The target is the plasmid maintenance system killer protein from Bdellovibrionales.

Target sequence: MIKDFSNKLASDLYHKGSCKGLPRQYWLRAIHLLEVMDAVESFEELKRQGFPPSVRLHPLAGKRKGEWAIDIHKISGWRITFRFEQSEFVDVKVEDYH

Starting antibody Fv, numbered sequentially along each chain: VH: DVQLQESGPSLVKPSQTLSLTCSVTGDSFKDRAWSWIRKFPGNRLEYMGYVTYDGITSYNPSLKSRISITRDTSKNQYYLDLNSVTTEDTATYYCANLLLSYWGQGTLVTVSA VL: DIVLTQSPATLSVTPGNSVSLSCRASQSVDKYLHWYQQKSHESPRLLIKAGSFLASGIPSRFSGSGSGTDFTLSINSVETEDFGMYFCQQGYNLPLTFGGGTKLEIK

Predicted structure:
Amino acid sequence: MIKDFSNKLASDLYHKGSCKGLPRQYWLRAIHLLEVMDAVESFEELKRQGFPPSVRLHPLAGKRKGEWAIDIHKISGWRITFRFEQSEFVDVKVEDYH
Amino acid sequence: DVQLQESGPSLVKPSQTLSLTCSVTGDSFKDRAWSWIRKFPGNRLEYMGYVTYDGITSYNPSLKSRISITRDTSKNQYYLDLNSVTTEDTATYYCANLLLSYWGQGTLVTVSA
Amino acid sequence: DIVLTQSPATLSVTPGNSVSLSCRASQSVDKYLHWYQQKSHESPRLLIKAGSFLASGIPSRFSGSGSGTDFTLSINSVETEDFGMYFCQQGYNLPLTFGGGTKLEIK
Repeated sequence: MIKDFSNKLASDLYHKGSCKGLPRQYWLRAIHLLEVMDAVESFEELKRQGFPPSVRLHPLAGKRKGEWAIDIHKISGWRITFRFEQSEFVDVKVEDYH
Repeated sequence: DVQLQESGPSLVKPSQTLSLTCSVTGDSFKDRAWSWIRKFPGNRLEYMGYVTYDGITSYNPSLKSRISITRDTSKNQYYLDLNSVTTEDTATYYCANLLLSYWGQGTLVTVSA
Repeated sequence: DIVLTQSPATLSVTPGNSVSLSCRASQSVDKYLHWYQQKSHESPRLLIKAGSFLASGIPSRFSGSGSGTDFTLSINSVETEDFGMYFCQQGYNLPLTFGGGTKLEIK
């Protein structure tokens, strides 16, 4: 389940169903991915079966080591990033990578 | 848990506006988007549209000139207006959350002269 | 609009037997496909989300599989409370769309 958010984009999508900055065509996918994250009991279970394959769950490197990413839309560069701590998703963000 | 209740008239005359209210009670979902769906005789389901907490709407293109979805967040109520109805608008109307995981009990609206 | 085609339209089964229900999408919906049960005089109840996640409170005899365009809902050892309508619904693109349903009835 999700413990907290670290940007307004993610928080507004989760709490309000809308946000400023993410194109509206991606809202449904982003909200769906946030709900999957909120419903899972363990990260290992999620890694095996939880996310659609197209979202490419992967760890981040370098200065962002310890964070994970999933794609909302790969070509546009929109993604959700998070850390997983004590069976919870923390610092959940929606961001434009490019 | 979230609880949804539709209310409004069960009979509407052709050419009039069908108006329904969704009252939302319960936990954590008071600040989310809400949808309207209808089920026609013969079990066909049609997604009608949604409204967000901030009043942003999205409508099924098949209805866009006739549909209006609005909200009163102070009452946690969400409203459907469908203009210029015909007998083909006879259906059971449901409200639900955006991703359709919580549904109201539904209300049958008959459009008849 | 994404068209969902469910088959068969009606499925008659003796309790205790297992069944599979099909949903085919007109284009890929990835895993954004959901299954609902609707019994007479009730609202739809979410069974399976995102192709394979069992919804809270749903018995483990229900399972979902598939991705892309072809999806299956399986019921192992059907019980008498399982009879009713089953709908698939895609959450990939707006407008959200539903399949025409499969009626599961007692043989």

Every structure and binding effect described here comes from computation, and none has been measured.

The first mutant combines heavy Arg32 to Phe with light Lys31 to Val, and predicted binding is reduced. In CDR-H1, Arg32 forms a salt bridge with target Glu35 and a backbone hydrogen bond with target His15. Phe makes neither, resting against target His15 and Lys16 instead. Light Val31, in CDR-L1, stays against target Pro52, so the lost polar bonds are the likelier cause.

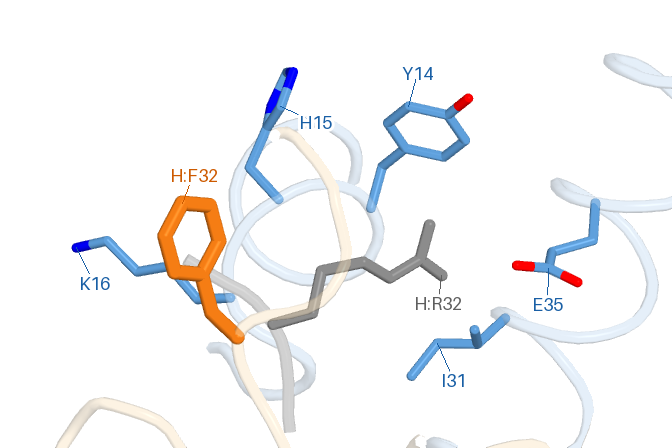
Heavy Arg32 to Phe near target His15, Lys16 and Glu35, with the old side chain gray, the new one orange and target residues blue. Dashes in these pictures mark polar contacts in a single prediction; the text counts only contacts that most of the models share.

Heavy Tyr50 to Phe, together with light Phe53 to Gln, is predicted to weaken binding. Heavy position 50 only grazes the target with either ring. Light Phe53, in CDR-L2, covers target Val36, Val40, Gln49 and Gly50, whereas Gln offers just a hydrogen bond to the Gly50 backbone. That bond probably cannot make up for uncovering a largely nonpolar patch.

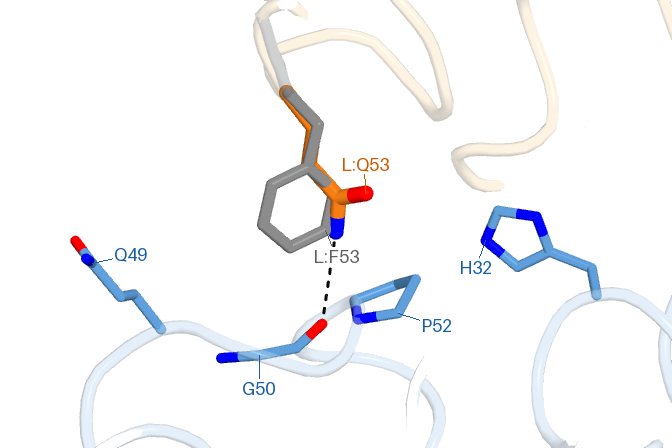
Light Phe53 to Gln near target Gln49 and Gly50, with the old binder laid onto the new pose.

Light His34 to Leu with light Asn93 to Tyr gives a predicted loss. Both sit at the margin of the interface: position 34 brushes target His32 before and after, while Tyr93 gives up the faint contact of Asn with target Leu28 and Arg29. These small differences do not explain the result.

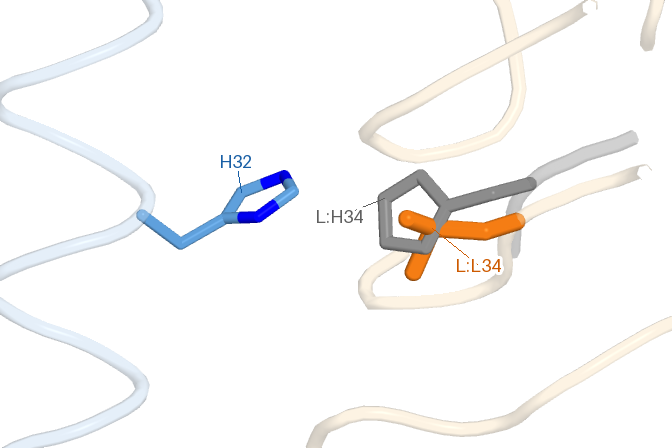
Light His34 to Leu beside target His32.

The next mutant carries heavy Lys30 to Ala, heavy Asp31 to Glu, light Asp30 to Glu and light Phe53 to Gln, and predicted binding is much weaker. Both glutamates preserve the aspartates' hydrogen bonds, and heavy position 30 has no lasting contact either way. Light Gln53 bonds to target Gln49 but abandons Val36 and Val40. Losing the ring plausibly contributes, though the contacts do not account for so large a drop.

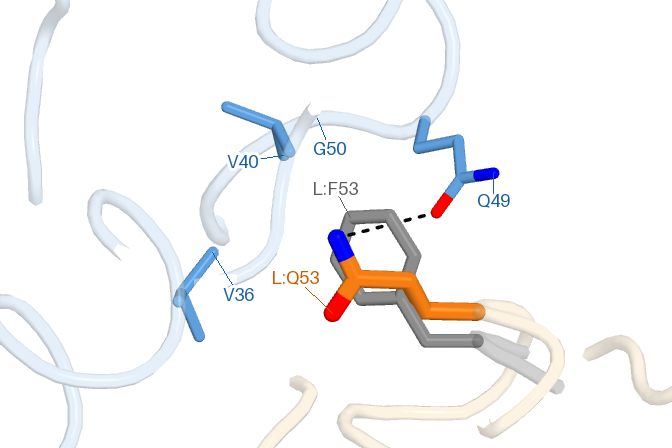
Light Phe53 to Gln with target Val36, Val40, Gln49 and Gly50.

With heavy Tyr53 to Asp and light Leu96 to Ile, predicted binding is reduced. The CDR-H2 tyrosine lies against target Lys16, which the shorter Asp hardly reaches despite its complementary charge. Light Ile96 still meets target Leu28, but light Leu94 loses that residue, and heavy Thr52 leaves target Ser18. Looser packing in both regions may be responsible.

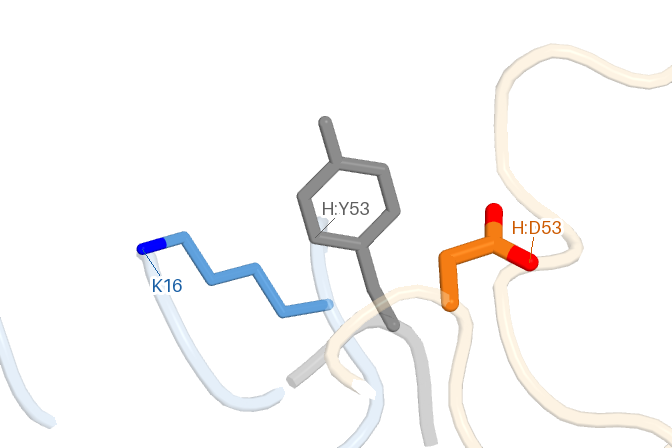
Heavy Tyr53 to Asp beside target Lys16.

Heavy Leu99 to Tyr plus light Phe53 to Val produces a large predicted loss. In the parent sequence, Leu99 of CDR-H3 fits against Ile31, His32 and Glu35 on a target helix. Tyr may be too bulky there, and Val too small to span the patch beneath light Phe53. The mutant cannot be placed reliably on the target, so both ideas remain conjecture.

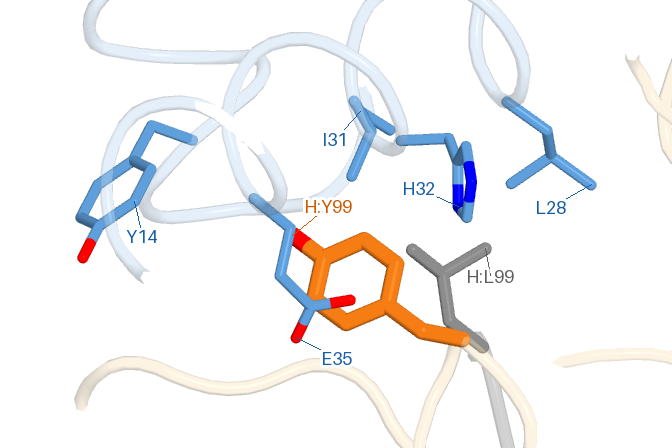
The site of heavy Leu99 to Tyr, with target Leu28, Ile31, His32 and Glu35.

Heavy Asp31 to Gln with light Gly51 to Phe is predicted to strengthen binding. Heavy position 31 trades a backbone bond with target Lys16 for a hydrogen bond to target Glu35, which a neutral amide can approach more readily than an acid. In CDR-L2, Phe51 reaches target Pro52, where Gly made no lasting contact. Heavy Lys30 also gains a backbone hydrogen bond to target His15. Either replacement could underlie the gain, and both enter the parent sequence.

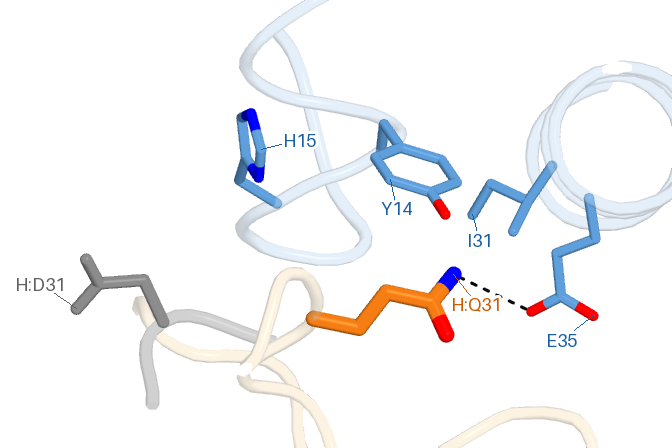
Heavy Asp31 to Gln near target Tyr14, His15 and Glu35, with the old binder laid onto the new pose.

Heavy Tyr53 to Ala and light Phe53 to Gln leave predicted binding weaker than in this new parent sequence. Heavy Ala53 keeps a backbone bond with target Lys16 but lacks the ring that lay against it. Light Gln53 merely skims target Val36, and heavy Gln31 lets go of target Glu35. The loss of aromatic packing is a likely cause, although the rings' separate contributions are unknown.

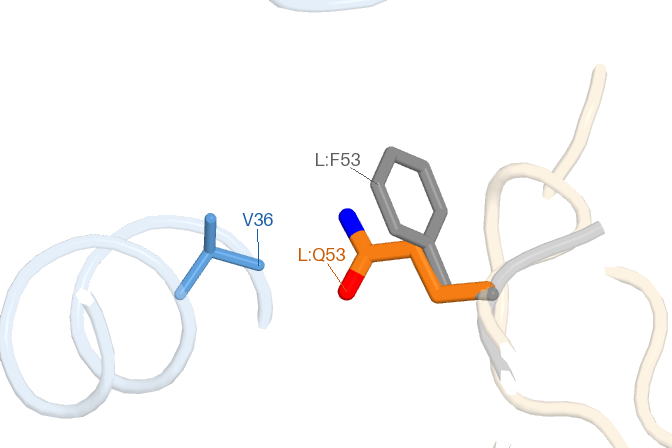
Light Phe53 to Gln beside target Val36, with the old binder laid onto the new pose.

Pairing heavy Leu98 to Gly with light Leu96 to Ile brings a predicted loss. Leu98, in CDR-H3, presses against target Leu28 and Ile31, and Gly presumably leaves a gap over this hydrophobic helix face. Light position 96 is marginal with either side chain. CDR-H1 contacts also rearrange, costing heavy Lys30 its salt bridge with target Asp38.

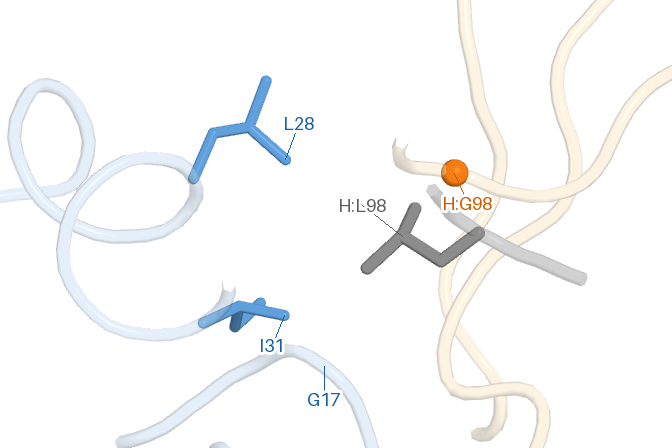
Heavy Leu98 to Gly with target Gly17, Leu28 and Ile31.

For heavy Ala33 to Gln and heavy Asn97 to His, predicted binding is reduced. Gln33 adds hydrogen bonds to the backbone of target His15 and Lys16, while position 97 remains only loosely in touch with target Glu35. However, neighboring heavy Lys30, Gln31 and Arg32 all lose hydrogen bonds to the target. The longer side chain seems to make its contacts at the expense of the rest of CDR-H1.

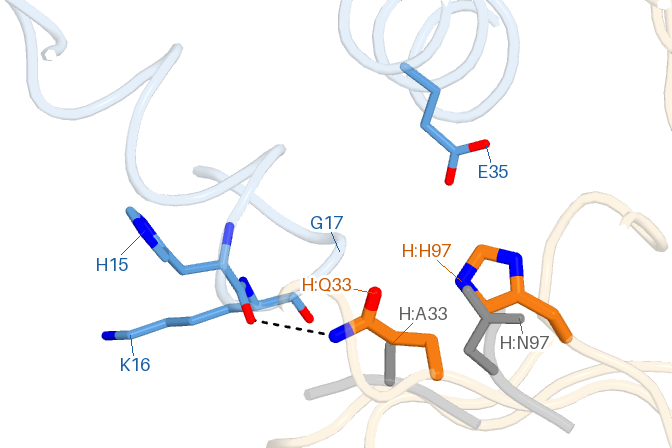
Heavy Ala33 to Gln and Asn97 to His with target His15, Lys16, Gly17 and Glu35.

Heavy Tyr50 to Phe, Asp54 to Ile and Ile56 to Leu, joined by light Tyr92 to Phe, are predicted to weaken binding greatly. In the parent sequence, heavy Ile56 rests on target Trp27 and light Tyr92 on target Arg29, while heavy Tyr50 and Asp54 are peripheral. Removing polar groups while reshaping CDR-H2 may disturb that loop, but no dependable model of the complex emerges to show the cause.

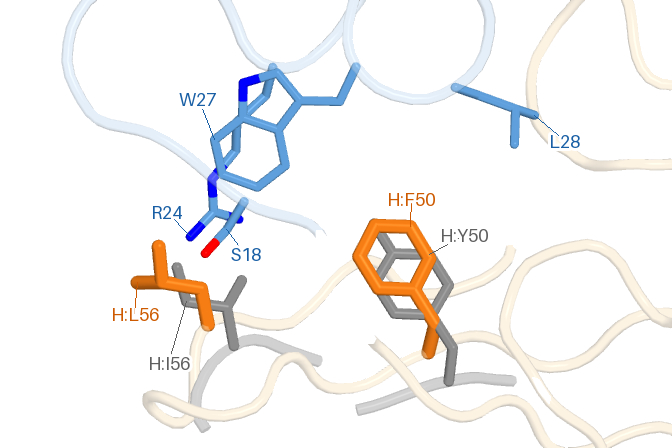
The sites of heavy Ile56 to Leu and Tyr50 to Phe, with target Arg24, Trp27 and Leu28.

Heavy Arg32 to Asp, with light Asp30 to Glu, Lys31 to Ser and Tyr92 to Phe, yields a predicted gain. Heavy Arg32 no longer pairs with target Glu35 in this parent sequence, and Asp, unlike the earlier Phe, preserves the backbone bond with target His15. That bond may matter more than charge. Light Glu30 touches target Ser54 without the former hydrogen bond, and light Ser31 stays on target Pro52. In CDR-L3, Phe92 still lies against target Arg29 and adds a backbone hydrogen bond to it. No replacement can be credited alone, and all four are carried forward.

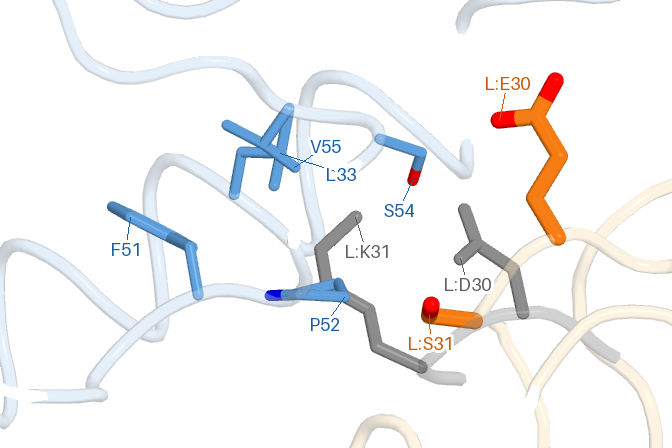
Light Lys31 to Ser and Asp30 to Glu near target Pro52, Ser54 and Val55.

With heavy Gln31 to Leu and light Gly91 to Leu, predicted binding is improved. Heavy Leu31 exchanges a hydrogen bond to the target Tyr14 backbone for packing against His15 and Lys16. Light Leu91, in CDR-L3, reaches target His32, which light Ala50 and Phe51 now engage too. Closer packing appears to outweigh the losses, which include a salt bridge from light Lys49 to target Glu35. Both replacements join the parent sequence.

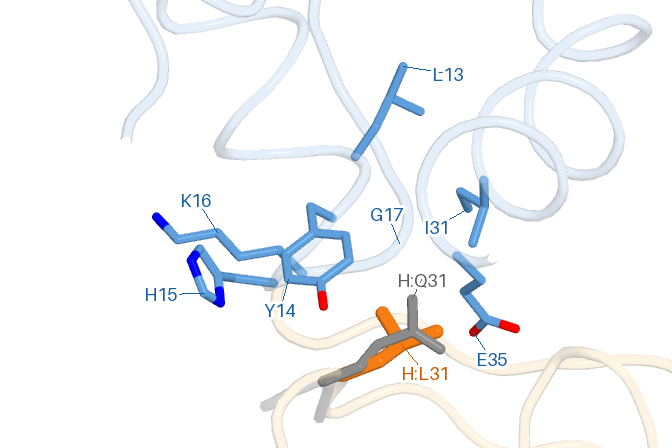
Heavy Gln31 to Leu near target Tyr14, His15, Lys16 and Glu35.

Heavy Asp32 to Tyr, Thr52 to Val and Asp54 to Ile, along with light Leu96 to Phe, give a large predicted loss. The original heavy residues are small and polar and line the target from His15 to Ser18, while light Leu96 meets target Leu28. Bulkier or greasier side chains may fit these sites poorly, but the modelled complex is too uncertain to tell.

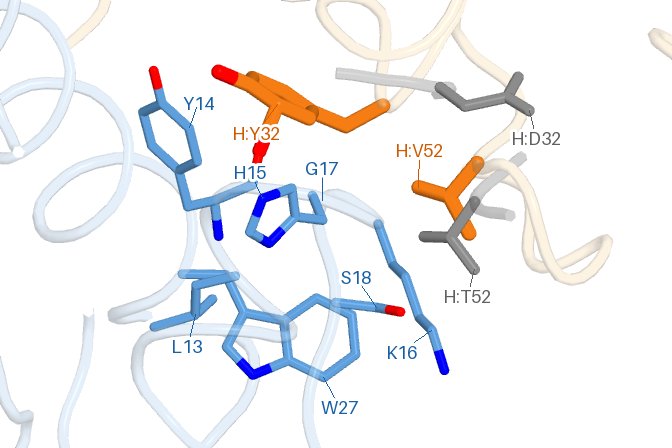
The sites of heavy Asp32 to Tyr and Thr52 to Val, with target His15, Lys16, Gly17 and Ser18.

Heavy Asp54 to Glu with light Phe53 to Tyr leaves predicted binding essentially unchanged. The longer Glu forms a salt bridge with target Lys16, and Tyr keeps a ring on target Val36 while hydrogen bonding to the Gly50 backbone. These bonds may only repay the cost of removing water from the polar groups. The parent sequence is retained.

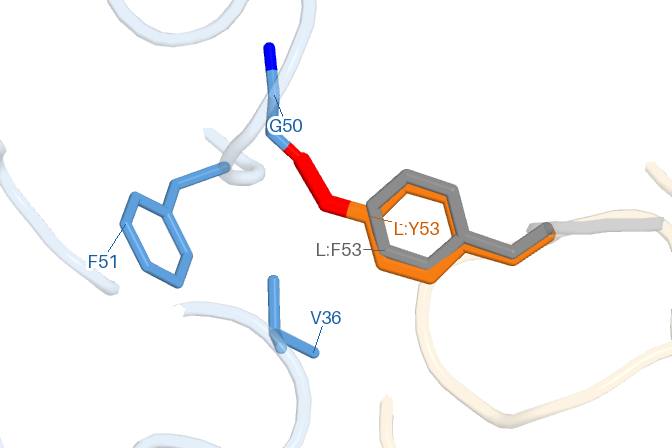
Light Phe53 to Tyr with target Val36, Gly50 and Phe51.

The best design therefore carries heavy Leu31 and Asp32 with light Glu30, Ser31, Phe51, Leu91 and Phe92. Its interface is modelled with confidence, and its predicted binding is much stronger than that of the starting antibody.

Final sequence: VH: DVQLQESGPSLVKPSQTLSLTCSVTGDSFKLDAWSWIRKFPGNRLEYMGYVTYDGITSYNPSLKSRISITRDTSKNQYYLDLNSVTTEDTATYYCANLLLSYWGQGTLVTVSA VL: DIVLTQSPATLSVTPGNSVSLSCRASQSVESYLHWYQQKSHESPRLLIKAFSFLASGIPSRFSGSGSGTDFTLSINSVETEDFGMYFCQQLFNLPLTFGGGTKLEIK

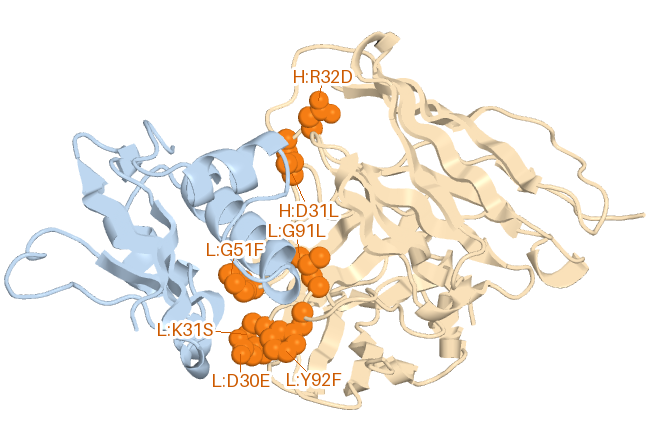
The final complex, with the target pale blue, the binder pale orange and side chains that differ from the start as orange spheres.

Against this target, the predictions favor nonpolar packing along the helix from Trp27 to Val36. Heavy Ile56, Leu98 and Leu99 and light Leu91 and Leu96 supply aliphatic side chains, while rings at light 32 and 92 meet target Arg29. Light Phe51 and an aromatic residue at light 53 extend the cover toward target Gly50 and Pro52. Around target His15 and Lys16, the favored arrangement combines backbone hydrogen bonds from heavy 30, 32 and 53 with packing by heavy Leu31 and Tyr53, and heavy Lys30 pairs with target Asp38.

Because the replacements came in groups, the cautions are inferences. The predictions argue against removing the ring at position 53 of either chain, shrinking heavy Leu98, enlarging heavy Leu99 or Ala33, placing an aromatic residue at heavy 32, or making several CDR-H2 positions more hydrophobic at once. They also disfavor new hydrogen bonds that displace existing packing or backbone bonds.